# Shaping a nanobody against a RelE/ParE family toxin

The target is a bacterial RelE/ParE family toxin from a type II toxin-antitoxin system. The site spans several strands, part of a helix and the nearby loops.

Target sequence: MKIIYKDTFVERFEKQLKYIAKNNPKSARKLKSELLQRIKSIPENPYLFRKSIYFENDSIRDLVHKGYTIVFRIHENQIELFGFIRFQEKPTD

Starting nanobody: QVKLQQSGGGLVQPGGSLRLSCAASESISGGYRRGWYRQAPGNQRELVATIFGNGLIIYADSVKGRFTISRDNAKNTVYLQMNNLEPGDTAVYYCNLFILFYDPPDLNYWGQGTQVTVSS

The predicted pose of the binder on its target:
């Protein structure tokens, strides 16, 4: 099963890593490494991840890690990563 | 682009009720979350209530049992019913709409803000 990284995922992922790295480069590198490792495990059992809370679609799943959500679609024997979201109770704008 | 129009708010006595509305200018076709945040002077903006595209609802602990978020998809509107208001609920309330599209870009919109004042 092939992993496809869509532009909207890449753009949000890189933007968040840049934001973190301004004040804490070590934390940005750790987050990147941990998320990439978990992404690589998705093809093993993609339906074990929860149905996405953002959609009403059983083929769209959430990978949740330390307050971040990666939203992916299971389609035609592919894993398509398209969403990268941080949900905050106290957003700063 | 989507515009968010807030209505409701105002001055109310402690124990009173208000209903806030937030209408989106067009229907939402992507994955989403929408809801309310509030900000009192000297404080950071904080979550009040959120409803997700699958219908999941999250409330801040401080408002559970007193506030109710709901949606009317035909009107592209979310509501916040605020009951048993307390002076600590005094703030500017902002509605939020986050839309997640399968293809870029994703979008994040904020309403203009509505003052809620609970007089002691």

Every structure and outcome here is predicted, with no binding measurements involved. Residues are numbered sequentially along each chain, without an antibody scheme.

Initially, the binder's CDR1 and CDR2 loops meet target I53, Y54 and F87. CDR3 reaches across the strands to the helix, and the framework lies against target E89 to P91. Each round edits the best design so far and is judged against it.

## CDR1 and its companion loops

Round 1: What do G30→T and F52→N do together?

Prediction: The pair makes a far poorer predicted binder, with no reliable pose. Binder G30 only grazes target F55, whereas F52 rests against target I53, Y54 and F87. Polar asparagine probably suits that greasy patch badly, though either swap could be responsible.

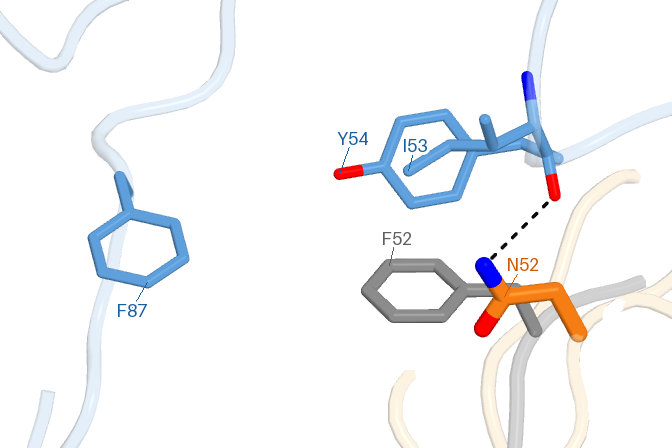
F52→N beside target I53, Y54 and F87, with the old side chain gray, the new one orange and target residues blue. Here and below, any dashes link polar atoms that lie close in one sampled model; only those that persist from model to model count as bonds in the text.

Round 2: How about G31→A with D103→Y?

Prediction: This variant is predicted to bind far more weakly, and its placement is uncertain. Alanine adds a methyl group near target Y54 and F55, while tyrosine cannot keep binder D103's salt bridge to target K6. Their effects are not separated.

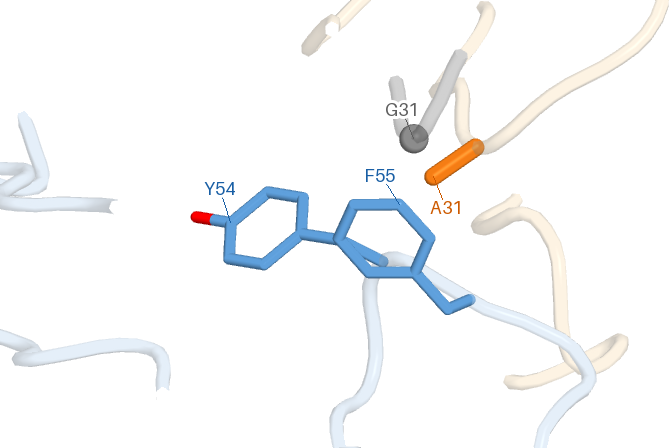
G31→A near target Y54 and F55.

## The target's strands and nearby F87

Round 3: What follows from L100→F plus Y102→H?

Prediction: The result is a poorer predicted binder. Phenylalanine keeps leucine's contacts with target F55, V71, F82 and I85, and adds Y54. Histidine trades tyrosine's hydrogen bond to target E80 for ones to T8 and R73, but its packing shrinks to F82 alone. Binder R33 also loses its contacts, so the new interactions may not repay the losses.

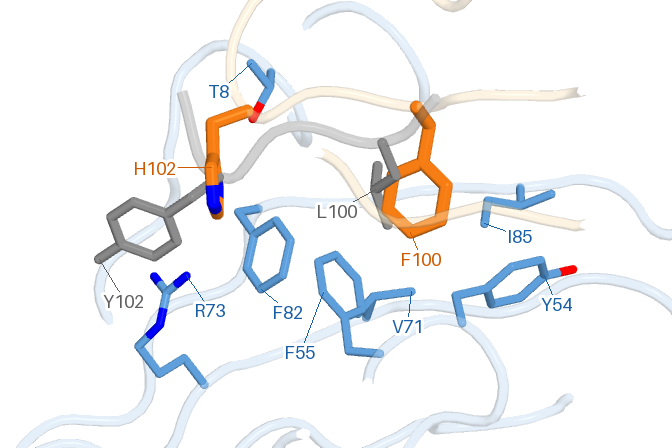
L100→F and Y102→H among target T8, Y54, F55, V71, R73, F82 and I85.

Round 4: Does I58→K alter the fit?

Prediction: Modelled binding stays about the same, and the swap is not kept. Isoleucine only brushes target F87, and lysine finds no lasting partner, so little appears to be lost or gained.

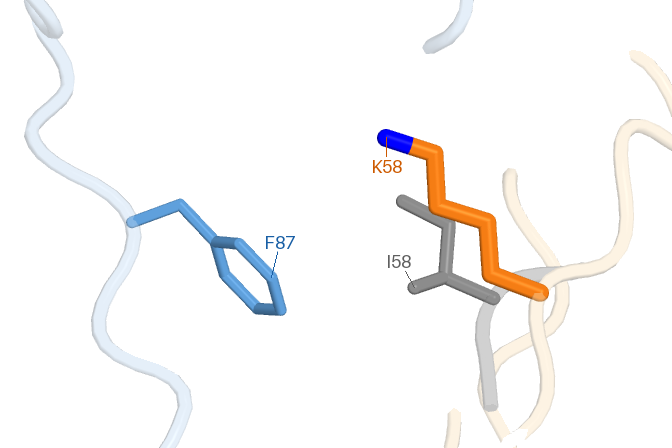
I58→K beside target F87.

Round 5: What happens with two methionines, R33→M and Y102→M?

Prediction: The nanobody is predicted to bind much more weakly. Binder M33 still lies against target Y54 and F87, without arginine's hydrogen bond. Binder M102 keeps target R73 and F82 and adds I60, but loses K6 and E80. Binder F98 also slips off target Y54 and I85, suggesting a disturbance beyond the two swaps.

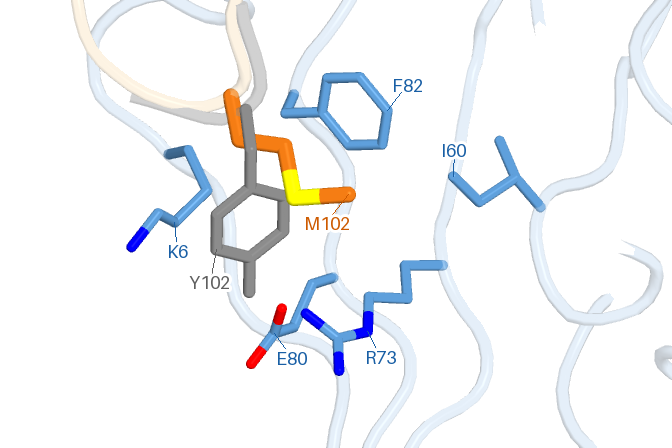
Y102→M with target K6, I60, R73, E80 and F82.

## Around target Y54

Round 6: How does F98→G fare?

Prediction: It gives a far poorer predicted binder, with no dependable pose. The binder's F98 ring spans target R12, Y54 and I85. Glycine probably leaves a hollow there and may loosen CDR3.

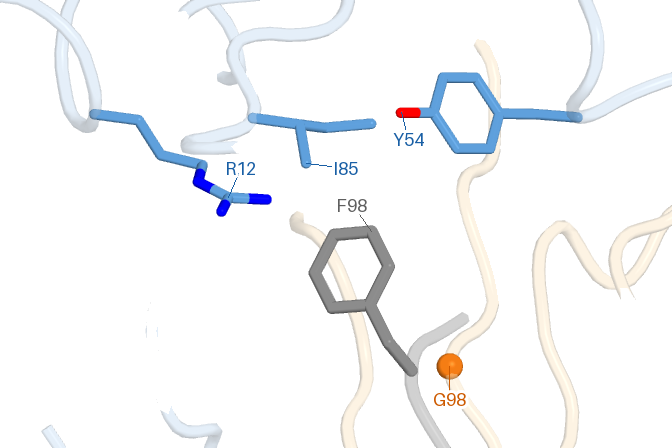
F98→G beside target R12, Y54 and I85.

Round 7: What does G31→L do?

Prediction: Expected binding is much weaker, and no clear arrangement emerges. Glycine makes only glancing contact with target Y54 and F55. Leucine may crowd this spot or disfavor a backbone turn that glycine allows.

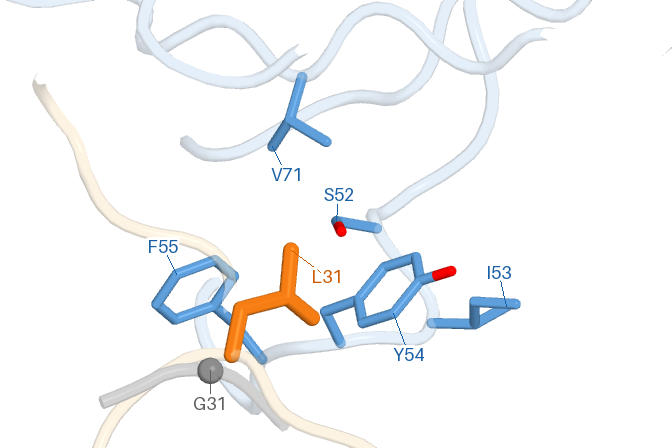
G31→L, overlaid on the earlier design's pose, with target S52, I53, Y54, F55 and V71.

Round 8: And Y32→F together with G53→D?

Prediction: The combination is predicted to bind far more weakly and cannot be placed reliably. Both original residues form backbone-to-backbone hydrogen bonds, binder Y32 with target Y54 and binder G53 with target I53. Side chains can influence such bonds through loop shape, so either the added aspartate or the missing hydroxyl might upset them.

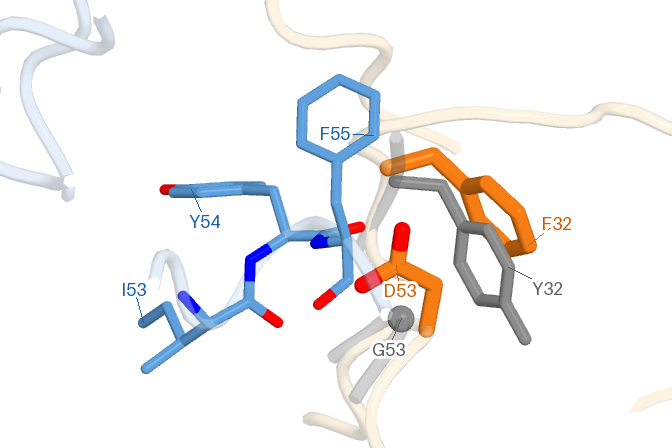
G53→D and Y32→F, overlaid on the earlier design's pose, with target I53, Y54 and F55.

Round 9: Where do two leucines, F98→L and Y102→L, lead?

Prediction: Computed binding is roughly unchanged, so the starting nanobody remains the best design so far. Binder L98 holds only target I85, and binder L102 keeps target R73 and F82. Binder L100 shifts from target V71 to Y54. Leucine may preserve enough hydrophobic bulk at both positions, something glycine cannot offer at 98.

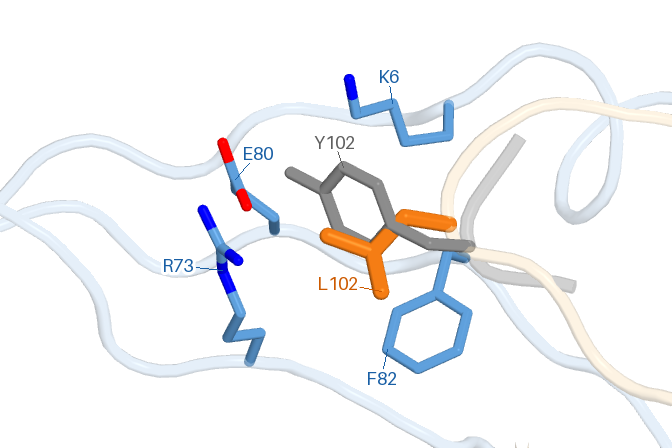
Y102→L with target K6, R73, E80 and F82.

Round 10: What comes of G31→V?

Prediction: A much poorer predicted binder results, without a trustworthy pose. Valine branches close to the backbone, so it may restrict CDR1 where glycine skims target Y54 and F55.

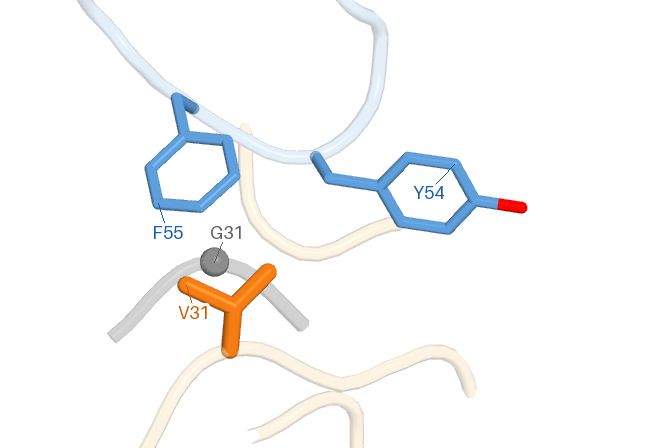
G31→V near target Y54 and F55.

Round 11: How does F52→I compare?

Prediction: It is predicted to bind far more weakly. Isoleucine keeps target I53 and Y54 but misses F87, while binder R33 and F98 both lose target Y54. Hydrophobicity alone seems insufficient, and the broad, flat ring may organize the surrounding cluster.

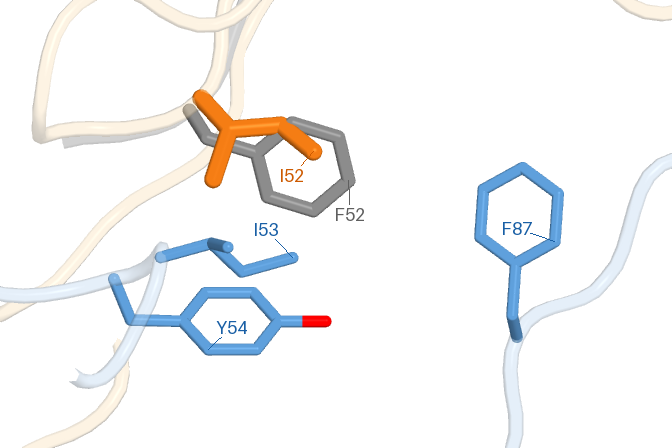
F52→I beside target I53, Y54 and F87.

## CDR3 at the target's helix

Round 12: What is the effect of G30→P with D106→Y?

Prediction: Modelled binding weakens sharply, leaving the pose uncertain. Tyrosine removes the charge behind binder D106's salt bridge to target R12, and proline constrains CDR1 near target F55. Either could explain the drop.

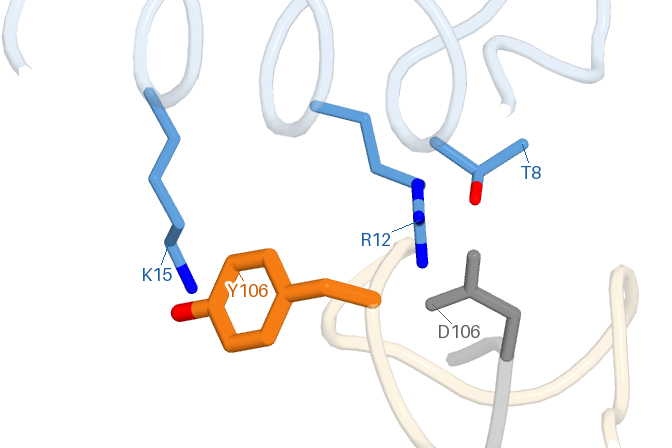
D106→Y, overlaid on the earlier design's pose, with target T8, R12 and K15.

Round 13: What about I58→K alongside P104→G?

Prediction: This is a better predicted binder, and both swaps carry forward into the best design so far. Lysine again has no steady partner. Proline's packing against target T8 fades to a light touch with glycine, and binder R33 loses its hydrogen bond to target Y54, so the contacts do not explain the gain. Since I58→K alone changes little, a more flexible CDR3 may be helping, by itself or with the lysine.

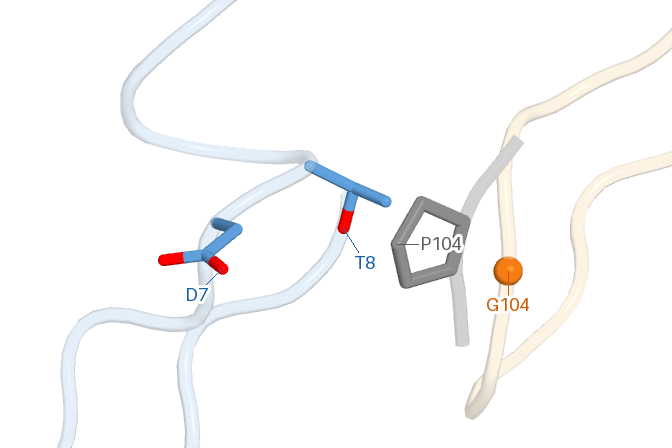
P104→G near target D7 and T8.

## CDR1 and the hydrophobic center

Round 14: How does the design respond to G31→Y?

Prediction: It becomes a far poorer predicted binder. Tyrosine settles against target F55, which glycine hardly reaches, but binder Y32 loses its backbone hydrogen bond to target Y54. Binder E46 and Y102 also lose packing against target K90 and E80, respectively. The local contact seems to come at the expense of the wider fit.

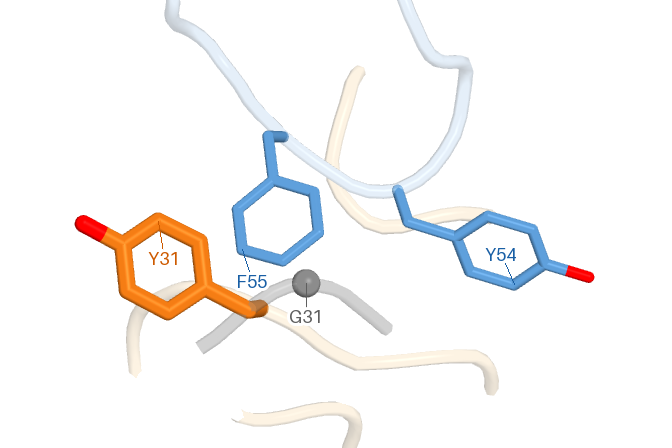
G31→Y beside target Y54 and F55.

Round 15: What does L100→K bring?

Prediction: The variant is predicted to bind much more weakly, with no convincing pose. Leucine nestles among target F55, V71 and F82, where burying lysine's charge would probably be costly.

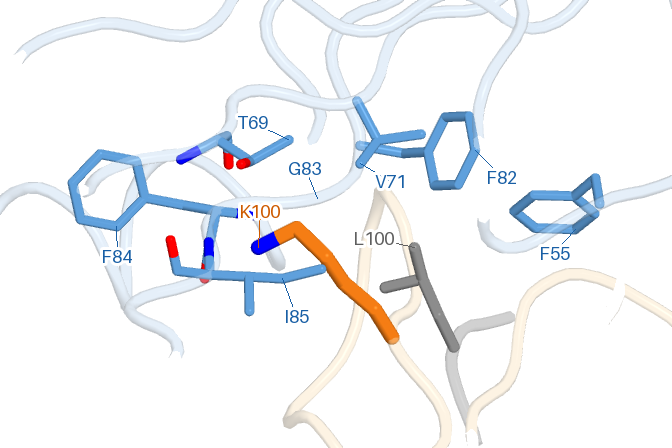
L100→K, overlaid on the earlier design's pose, with target F55, T69, V71, F82, G83, F84 and I85.

Round 16: What changes with R34→M?

Prediction: The nanobody is predicted to bind more tightly, and the swap is kept. Neither side chain touches the target steadily. Elsewhere, binder R33 regains its hydrogen bond to target Y54, binder Y37 gains one to the backbone of target Q88, and binder K58 leans on target F87. The effect looks indirect, perhaps through better seating of the neighboring residues.

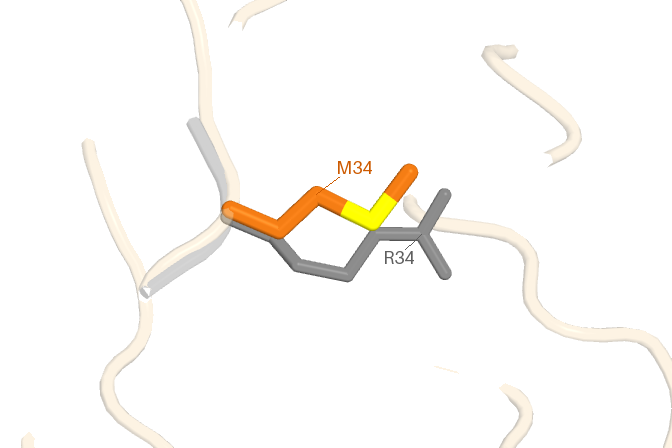
R34→M, with no target residue close enough to be drawn.

## What this target wants

The best design overall carries R34→M, I58→K and P104→G. It is a far better predicted binder than the start, with a confidently modelled interface in which binder K58 also forms a salt bridge with target E89.

Final sequence: QVKLQQSGGGLVQPGGSLRLSCAASESISGGYRMGWYRQAPGNQRELVATIFGNGLIKYADSVKGRFTISRDNAKNTVYLQMNNLEPGDTAVYYCNLFILFYDGPDLNYWGQGTQVTVSS

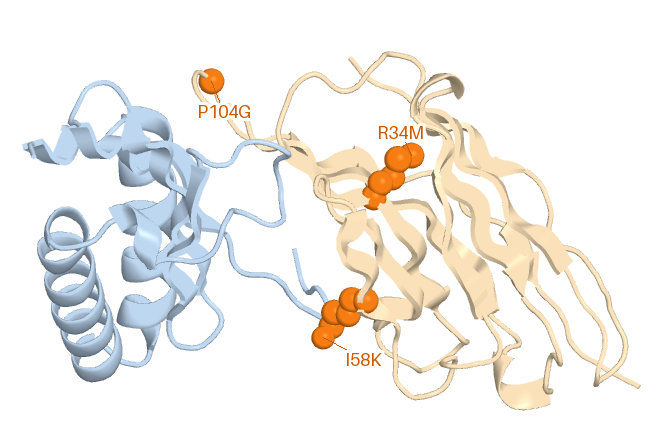
The final complex, with the target pale blue, the binder pale orange and side chains that differ from the start as orange spheres.

The predictions favor a hydrophobic center on the binder: an aromatic ring at 52 against target I53 and Y54, a sizeable nonpolar residue at 98 against target I85, and leucine at 100 among target F55, V71 and F82. Tyrosine suits binder position 102, though leucine is tolerated there alongside L98.

Around that center, the favored design keeps backbone hydrogen bonds to target I53, Y54 and E89, plus binder aspartates at 103 and 106 facing target K6 and R12. Those aspartates change only in paired swaps, so their individual worth is uncertain. The predicted gains come from outside the center, with methionine at binder position 34 and glycine at 104 paired with lysine at 58.

The predictions argue against replacing the ring of binder F52, stripping the side chain from 98 or putting lysine at 100. They also favor leaving binder G31 alone: it scarcely touches the target, yet every variant that replaces it is predicted to bind far more weakly.